Scientist: The target is UPF0235 protein H7039_15400 from a Bryobacteraceae bacterium: MVELLARLRLEGSLTLTLKVVPKSSCDEVIGFLDNGSLKVKVTAAPDKGKANAAVCALLASAFGVAQSKVELLRGLSSSTKQVRISA

The starting binder is a nanobody, numbered sequentially: QVQLQESGGGLEQPGGSLRLSCATSGVTGSIYNIGWYRQAPGKQRELVATFVLGDYITYADFVEGRFTISRDNAKNTVYLQMNGLRPEDTAVYYCHAILENPRTGSLRAYWGQGTQVTVSS

A model of the two together, with the target as the first chain:
Amino acid sequence: MVELLARLRLEGSLTLTLKVVPKSSCDEVIGFLDNGSLKVKVTAAPDKGKANAAVCALLASAFGVAQSKVELLRGLSSSTKQVRISA
Amino acid sequence: QVQLQESGGGLEQPGGSLRLSCATSGVTGSIYNIGWYRQAPGKQRELVATFVLGDYITYADFVEGRFTISRDNAKNTVYLQMNGLRPEDTAVYYCHAILENPRTGSLRAYWGQGTQVTVSS
């Protein structure tokens, strides 16, 4: 996470591929999978709007940016999602 | 057991001030970030202000310099000083933390119960 924060600050934006597990017991950033995806857990149901909002909120918090700076680019109805985070 | 306890909410007039407090207890890992979110009725929960990786501070654009986040580590307490209150600031304000799990290194989010801030129109 520290290296990603540094890259965000230097480059102004960051694009990540996520693996999202909905209906978890907590909101949690687990870590990178072997394929380079960032695994995240959210408590929200897999309902498209709820889980997506929870993922954006969790990442905004973890990167210390406003939620509007986290944009879901792909995977609105998929457990594999792509997001852009802007500084 | 990690606990986040908010206080300081209430009813204010436009232009008024409130100071919110978040007392933390039961923390056994590192605090990755800690700060404030808010949720107005029918709206998404949104970042207000947060500390990230110790002393780095982020404010939402809508804060516009009106709010200041601070902390007292001796008291395990984080504050939000809210000045220039507006009716659109009416919301439940939540303390929020991300803690590093000492066993796995994962980052887990925790929420307080919330404190109501109401700014009359």

Where does it sit?

Colleague: Its CDR3 runs along target residues Cys26 to Ile30, pairing backbones with Asp27 and Val29. CDR1, CDR2 and the framework cover the target's helical patch around Met1, Leu5, Ser61 and Ala62, and the adjoining loop. Every structure and outcome here is computed, not measured.

Scientist: Binder Leu107 touches target Met1 and pairs with Val29's backbone, while binder Arg108 lies against target Cys26 and salt-bridges Glu28. What do Leu107Met and Arg108Ser do to the complex?

Colleague: They weaken it greatly in the prediction, leaving no reliable pose. Serine cannot span arginine's contacts, though either mutation could be responsible.

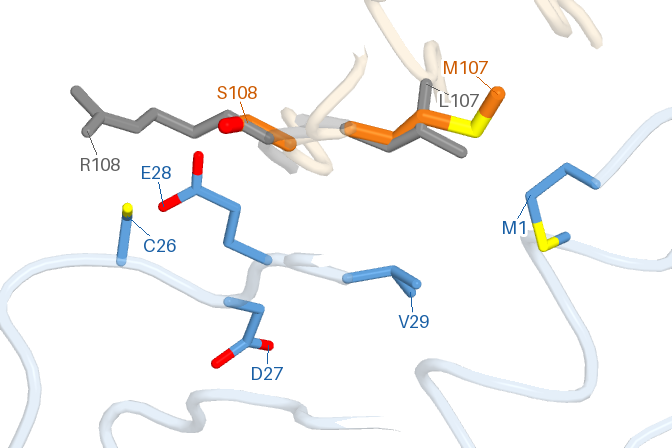
Leu107Met and Arg108Ser near target Met1 and Cys26 to Val29, with old side chains gray, new ones orange and the target blue. These views use one predicted model apiece and draw its polar contacts as dashes; the description keeps to bonds found in a majority of the models.

Scientist: Binder Tyr32 touches target Met1 and hydrogen-bonds to Ala62's backbone. Does Tyr32Phe with Arg108Asp enhance affinity?

Colleague: No, predicted affinity falls sharply, and the placement is uncertain. Aspartate may repel target Glu28, but the pair's effects are inseparable.

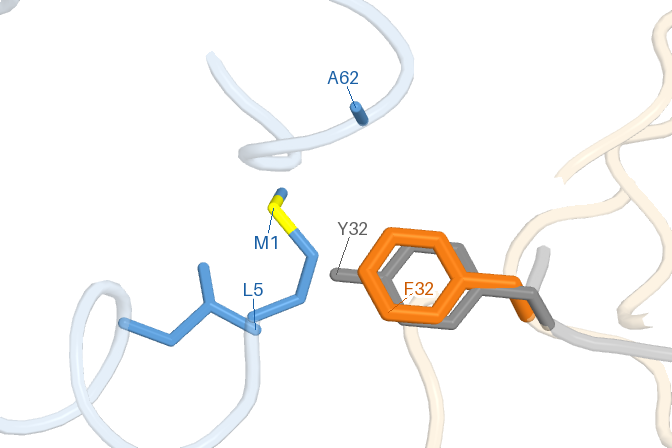
Tyr32Phe overlaid on the earlier pose, with target Met1, Leu5 and Ala62.

Scientist: At those same positions, do Tyr32Lys and Arg108Leu improve complementarity?

Colleague: No, modelled binding worsens. Lysine finds no stable partner, and leucine rests on target Cys26 and Glu28 without a salt bridge. Either loss could matter.

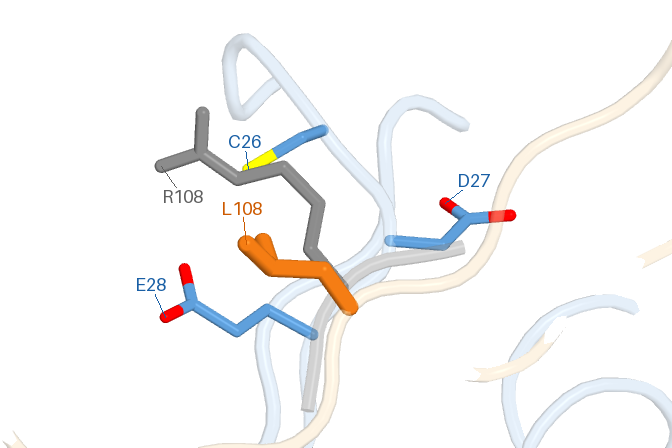
Arg108Leu beside target Cys26, Asp27 and Glu28.

Scientist: Binder Ser106 hydrogen-bonds to target Glu28 and touches Ile30. What does Ser106Ile with Arg108Leu do?

Colleague: It is predicted to weaken the complex greatly, with no dependable pose. Leu108 docked in the previous candidate, so I suspect isoleucine, which is bulkier and lacks the hydroxyl.

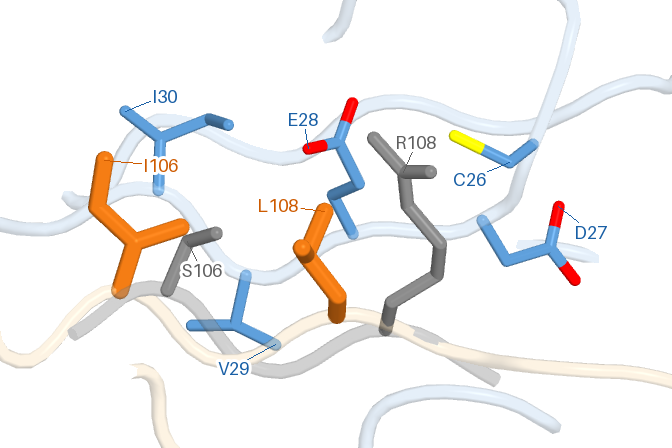
Ser106Ile and Arg108Leu with target Cys26 to Ile30.

Scientist: Binder His96 only grazes target Ser61. Does His96Leu raise affinity?

Colleague: No, predicted affinity is comparable. Leucine grazes Ser61 too, so the position seems peripheral. The starting design remains the incumbent.

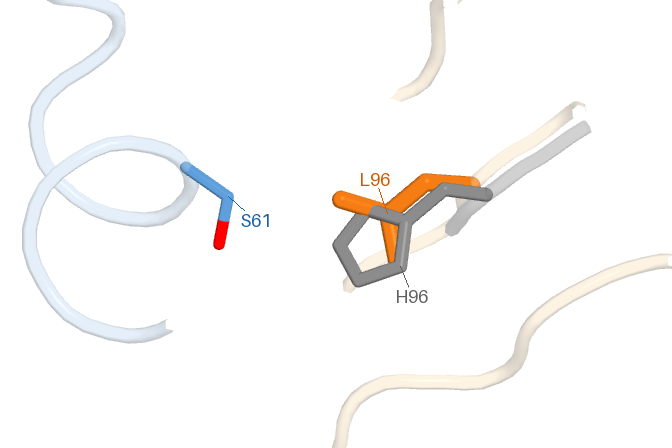
His96Leu beside target Ser61.

Scientist: Binder Leu53 contacts target Val2 and Leu5, and binder Ala109 pairs with target Asp27's backbone. Do Leu53Ala and Ala109Glu improve the fit?

Colleague: Yes, predicted binding improves, and this becomes the incumbent. Ala53 just brushes target Leu5, which binder Val52 now packs against. Glu109 hydrogen-bonds to target Ser61, despite the like charge of Asp27 nearby. The repacking or the new bond could explain the gain.

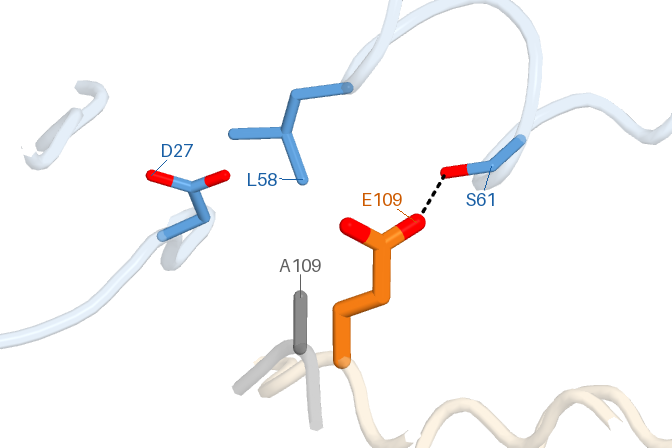
Ala109Glu with target Asp27, Leu58 and Ser61.

Scientist: What about Ala53Glu, at that light Leu5 contact, with Ser106Phe, replacing the hydroxyl that bonds to target Glu28?

Colleague: The modelled complex is far weaker and has no trustworthy pose. A charge beside a hydrophobic patch and a ring in serine's small space are both plausible causes.

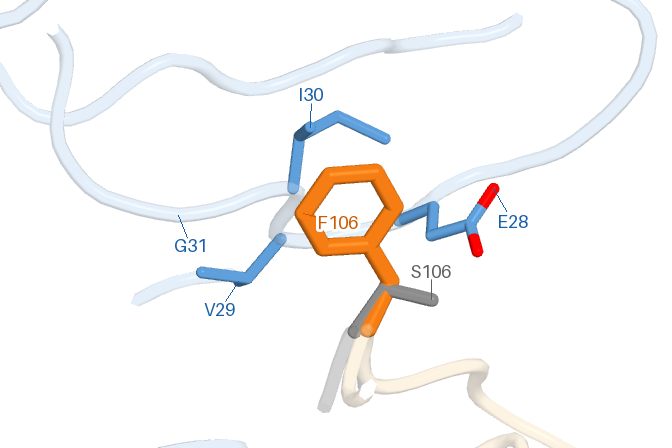
Ser106Phe overlaid on the earlier pose, with target Glu28 to Gly31.

Scientist: Binder Thr50 skims target Gly64. Does Thr50Ser enhance affinity?

Colleague: No, it is computed to be similar, so the incumbent stays. Serine makes no lasting contact, but binder Val52 and Thr58 settle against Gly64, perhaps compensating.

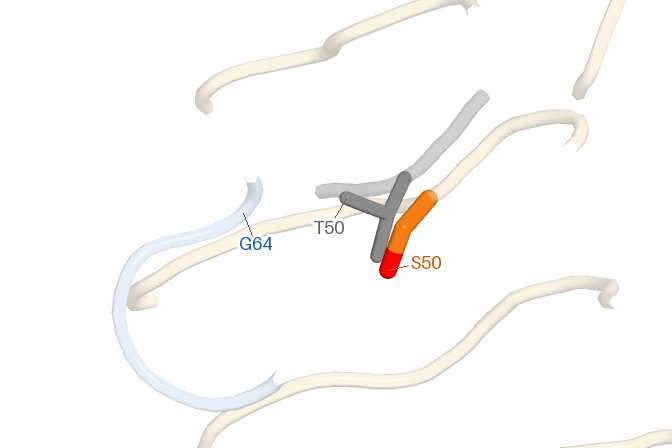
Thr50Ser beside target Gly64.

Scientist: In the incumbent, binder Tyr32 rests only on target Met1. Does Tyr32Phe alone improve complementarity?

Colleague: Yes, predicted binding improves, and the mutation is kept. Phenylalanine reaches target Met1, Val2 and Leu5. Without the hydroxyl, the ring probably sits more comfortably among these nonpolar side chains. That also points to Arg108Asp as the trouble in the earlier pairing, although the background differed.

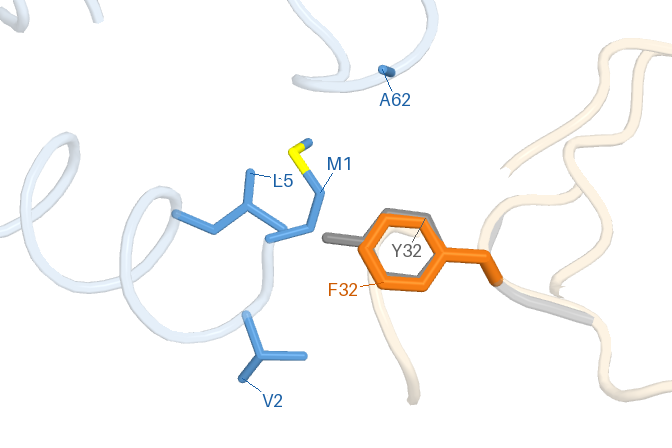
Tyr32Phe with target Met1, Val2, Leu5 and Ala62.

Scientist: Binder Pro102, in CDR3, has no consistent target contact. What does Pro102Leu do?

Colleague: Nothing notable to predicted binding, and it is not kept. Leucine also stays clear of the target.

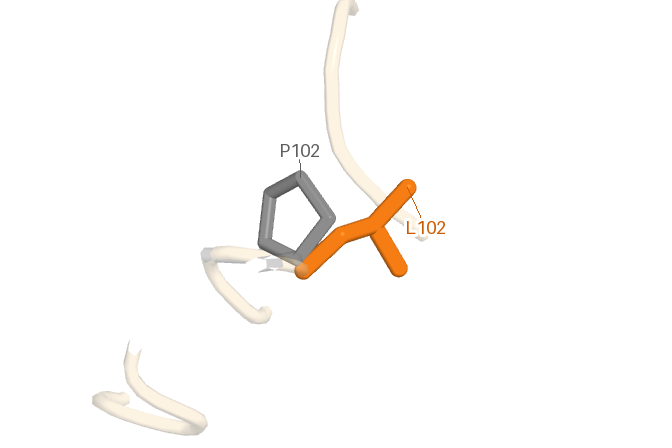
Pro102Leu, with no target residue close enough to draw.

Scientist: Binder Val52 packs against target Leu5, and binder Ile98 against target Ala62. Do Val52Leu and Ile98Asn raise affinity?

Colleague: No, expected affinity is diminished. Leucine shifts to target Gly64, and asparagine bonds to target Ser61's backbone. Binder Thr58 and Glu109 lose hydrogen bonds to the backbones of target Gly64 and Asp27. One new bond apparently cannot repay those losses and the hydrophobic packing.

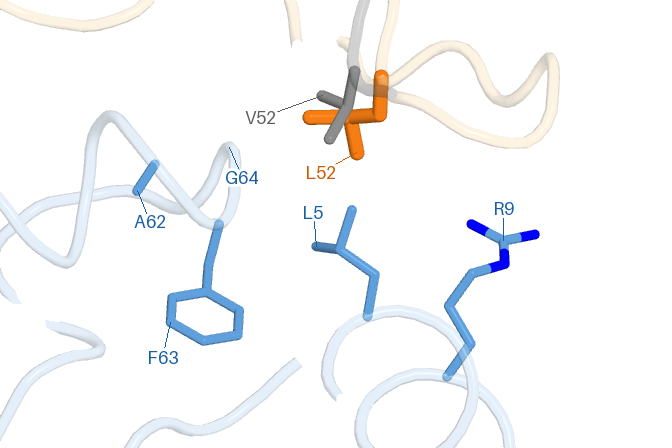
Val52Leu with target Leu5, Arg9 and Ala62 to Gly64.

Scientist: Do Thr50Tyr, beside target Gly64, and Arg108Phe, at the salt bridge to target Glu28, improve the fit?

Colleague: No, predicted binding is much worse, with no settled pose. Either rigid ring might crowd the interface.

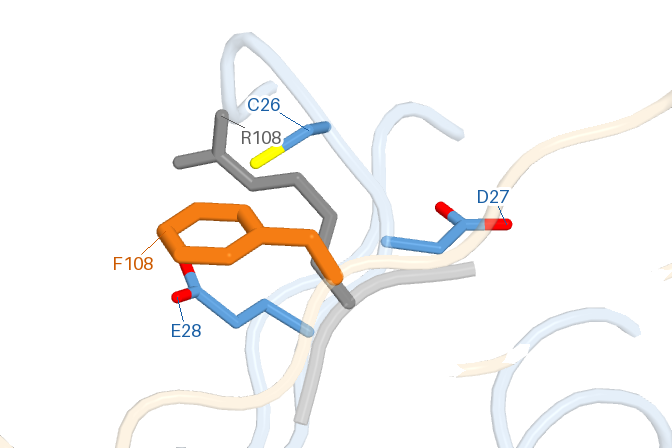
Arg108Phe overlaid on the earlier pose, with target Cys26 to Glu28.

Scientist: What does His96Leu, near target Ser61, do alongside Leu107Asn, which replaces a side chain resting on target Met1?

Colleague: The pair greatly weakens the modelled complex, and the pose becomes unreliable. His96Leu alone was neutral earlier, which implicates asparagine. Leucine's nonpolar packing may steady the backbone pairing with target Val29.

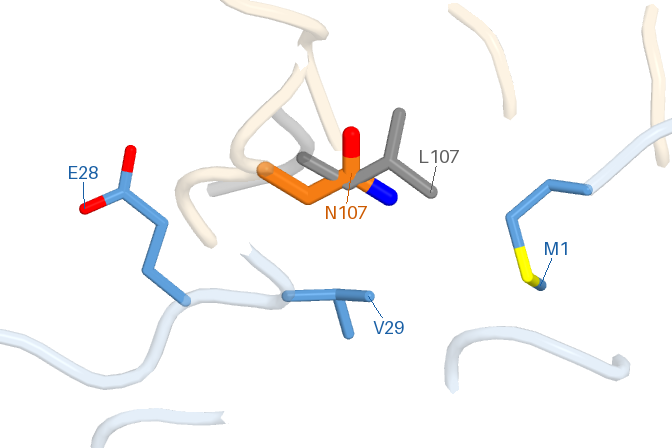
Leu107Asn overlaid on the earlier pose, with target Met1, Glu28 and Val29.

Scientist: Binder Ala53 lightly touches target Val2 and Leu5, and Arg108 still spans target Cys26 and Glu28. Do Ala53Val and Arg108Gly enhance affinity?

Colleague: No, predicted affinity drops. Valine contacts target Val2, but binder Phe32 loses it. Glycine only brushes target Asp27, and binder Glu109 loses its backbone bond there. Competition for Val2 or a looser CDR3 could be responsible.

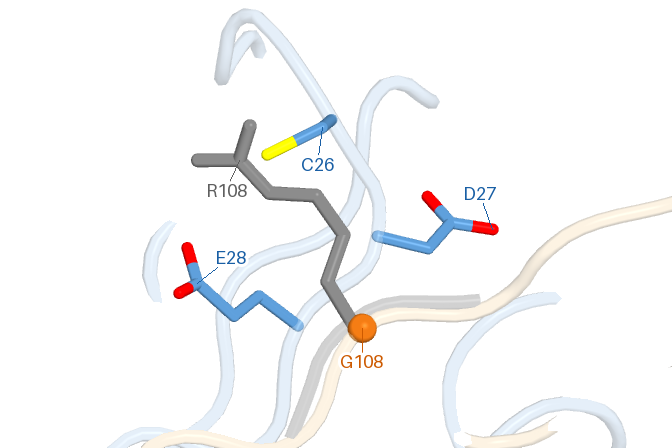
Arg108Gly beside target Cys26 to Glu28.

Scientist: Does Arg108Glu alone, reversing the charge at that salt bridge, improve complementarity?

Colleague: No, computed binding is far worse. Glutamate still touches target Cys26 but sits close to Glu28, so attraction has probably become repulsion.

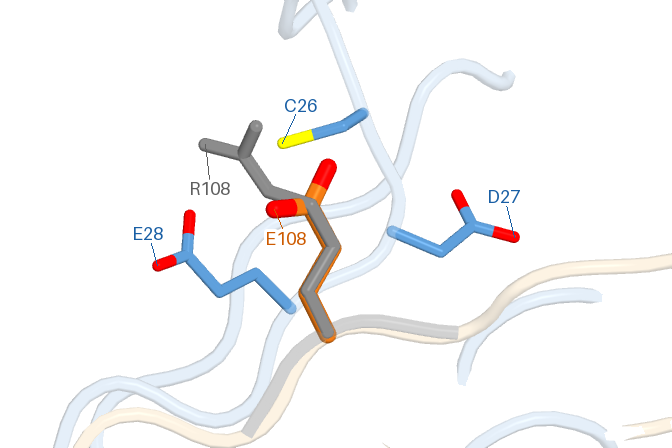
Arg108Glu beside target Cys26 to Glu28.

Scientist: Binder Glu100 has no regular target contact. What does Glu100Gln do together with Arg108Met, again at the Glu28 salt bridge?

Colleague: They strengthen the predicted complex, giving a new incumbent. Methionine packs along target Cys26 and Glu28, so the salt bridge is dispensable here, and binder Glu109 also gives up its backbone bond to Asp27. Gln100 stays off the target. A flexible nonpolar chain may suit 108, or removing a negative charge may help near this acidic stretch. The contacts don't settle it.

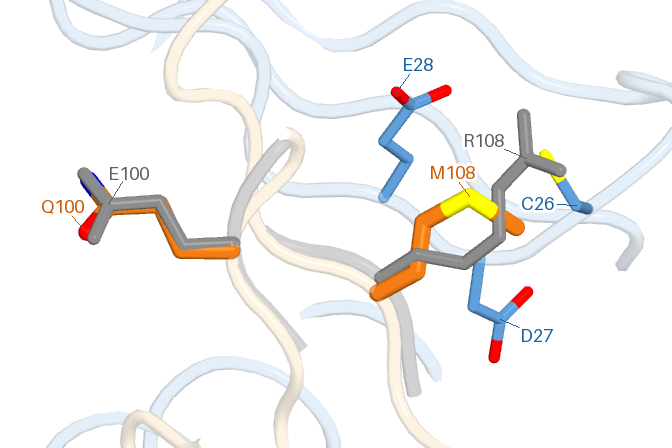
Arg108Met and Glu100Gln, with target Cys26 to Glu28.

Scientist: Which design is best overall?

Colleague: That one, carrying Tyr32Phe, Leu53Ala, Glu100Gln, Arg108Met and Ala109Glu. It is predicted to bind far better than the start, with a confidently modelled interface: QVQLQESGGGLEQPGGSLRLSCATSGVTGSIFNIGWYRQAPGKQRELVATFVAGDYITYADFVEGRFTISRDNAKNTVYLQMNGLRPEDTAVYYCHAILQNPRTGSLMEYWGQGTQVTVSS

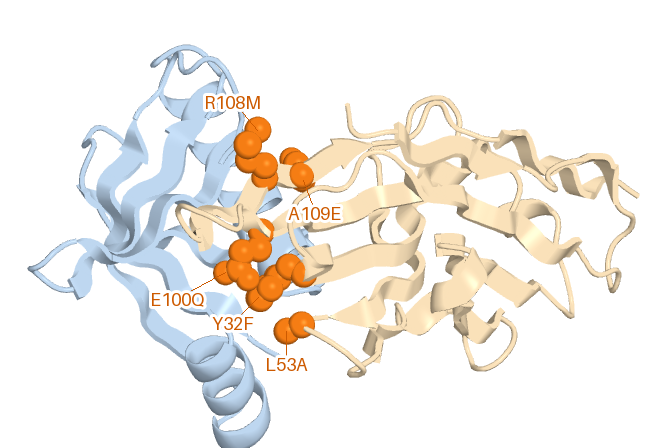
The final complex, target pale blue and binder pale orange, with side chains that differ from the start as orange spheres.

Scientist: So what does this target want from a binder?

Colleague: The predictions favor nonpolar cover for the target's Met1, Leu5 and Ala62, from binder Phe32, Val52, Ile98 and Leu107, with a small residue at 53. Along the target strand, they favor Ser106 bonding to Glu28, Leu107 pairing with Val29, and a long, flexible methionine or arginine at 108. Binder Asn33, Thr58 and Glu109 supply hydrogen bonds around target Ser61 to Gly64.

They disfavor an acid at 108 most clearly. Bulk at 106, a polar residue at 107, and a tiny or aromatic one at 108 also look risky, though those appear only in paired mutations. The lone substitutions at 50, 96 and 102 make little predicted difference.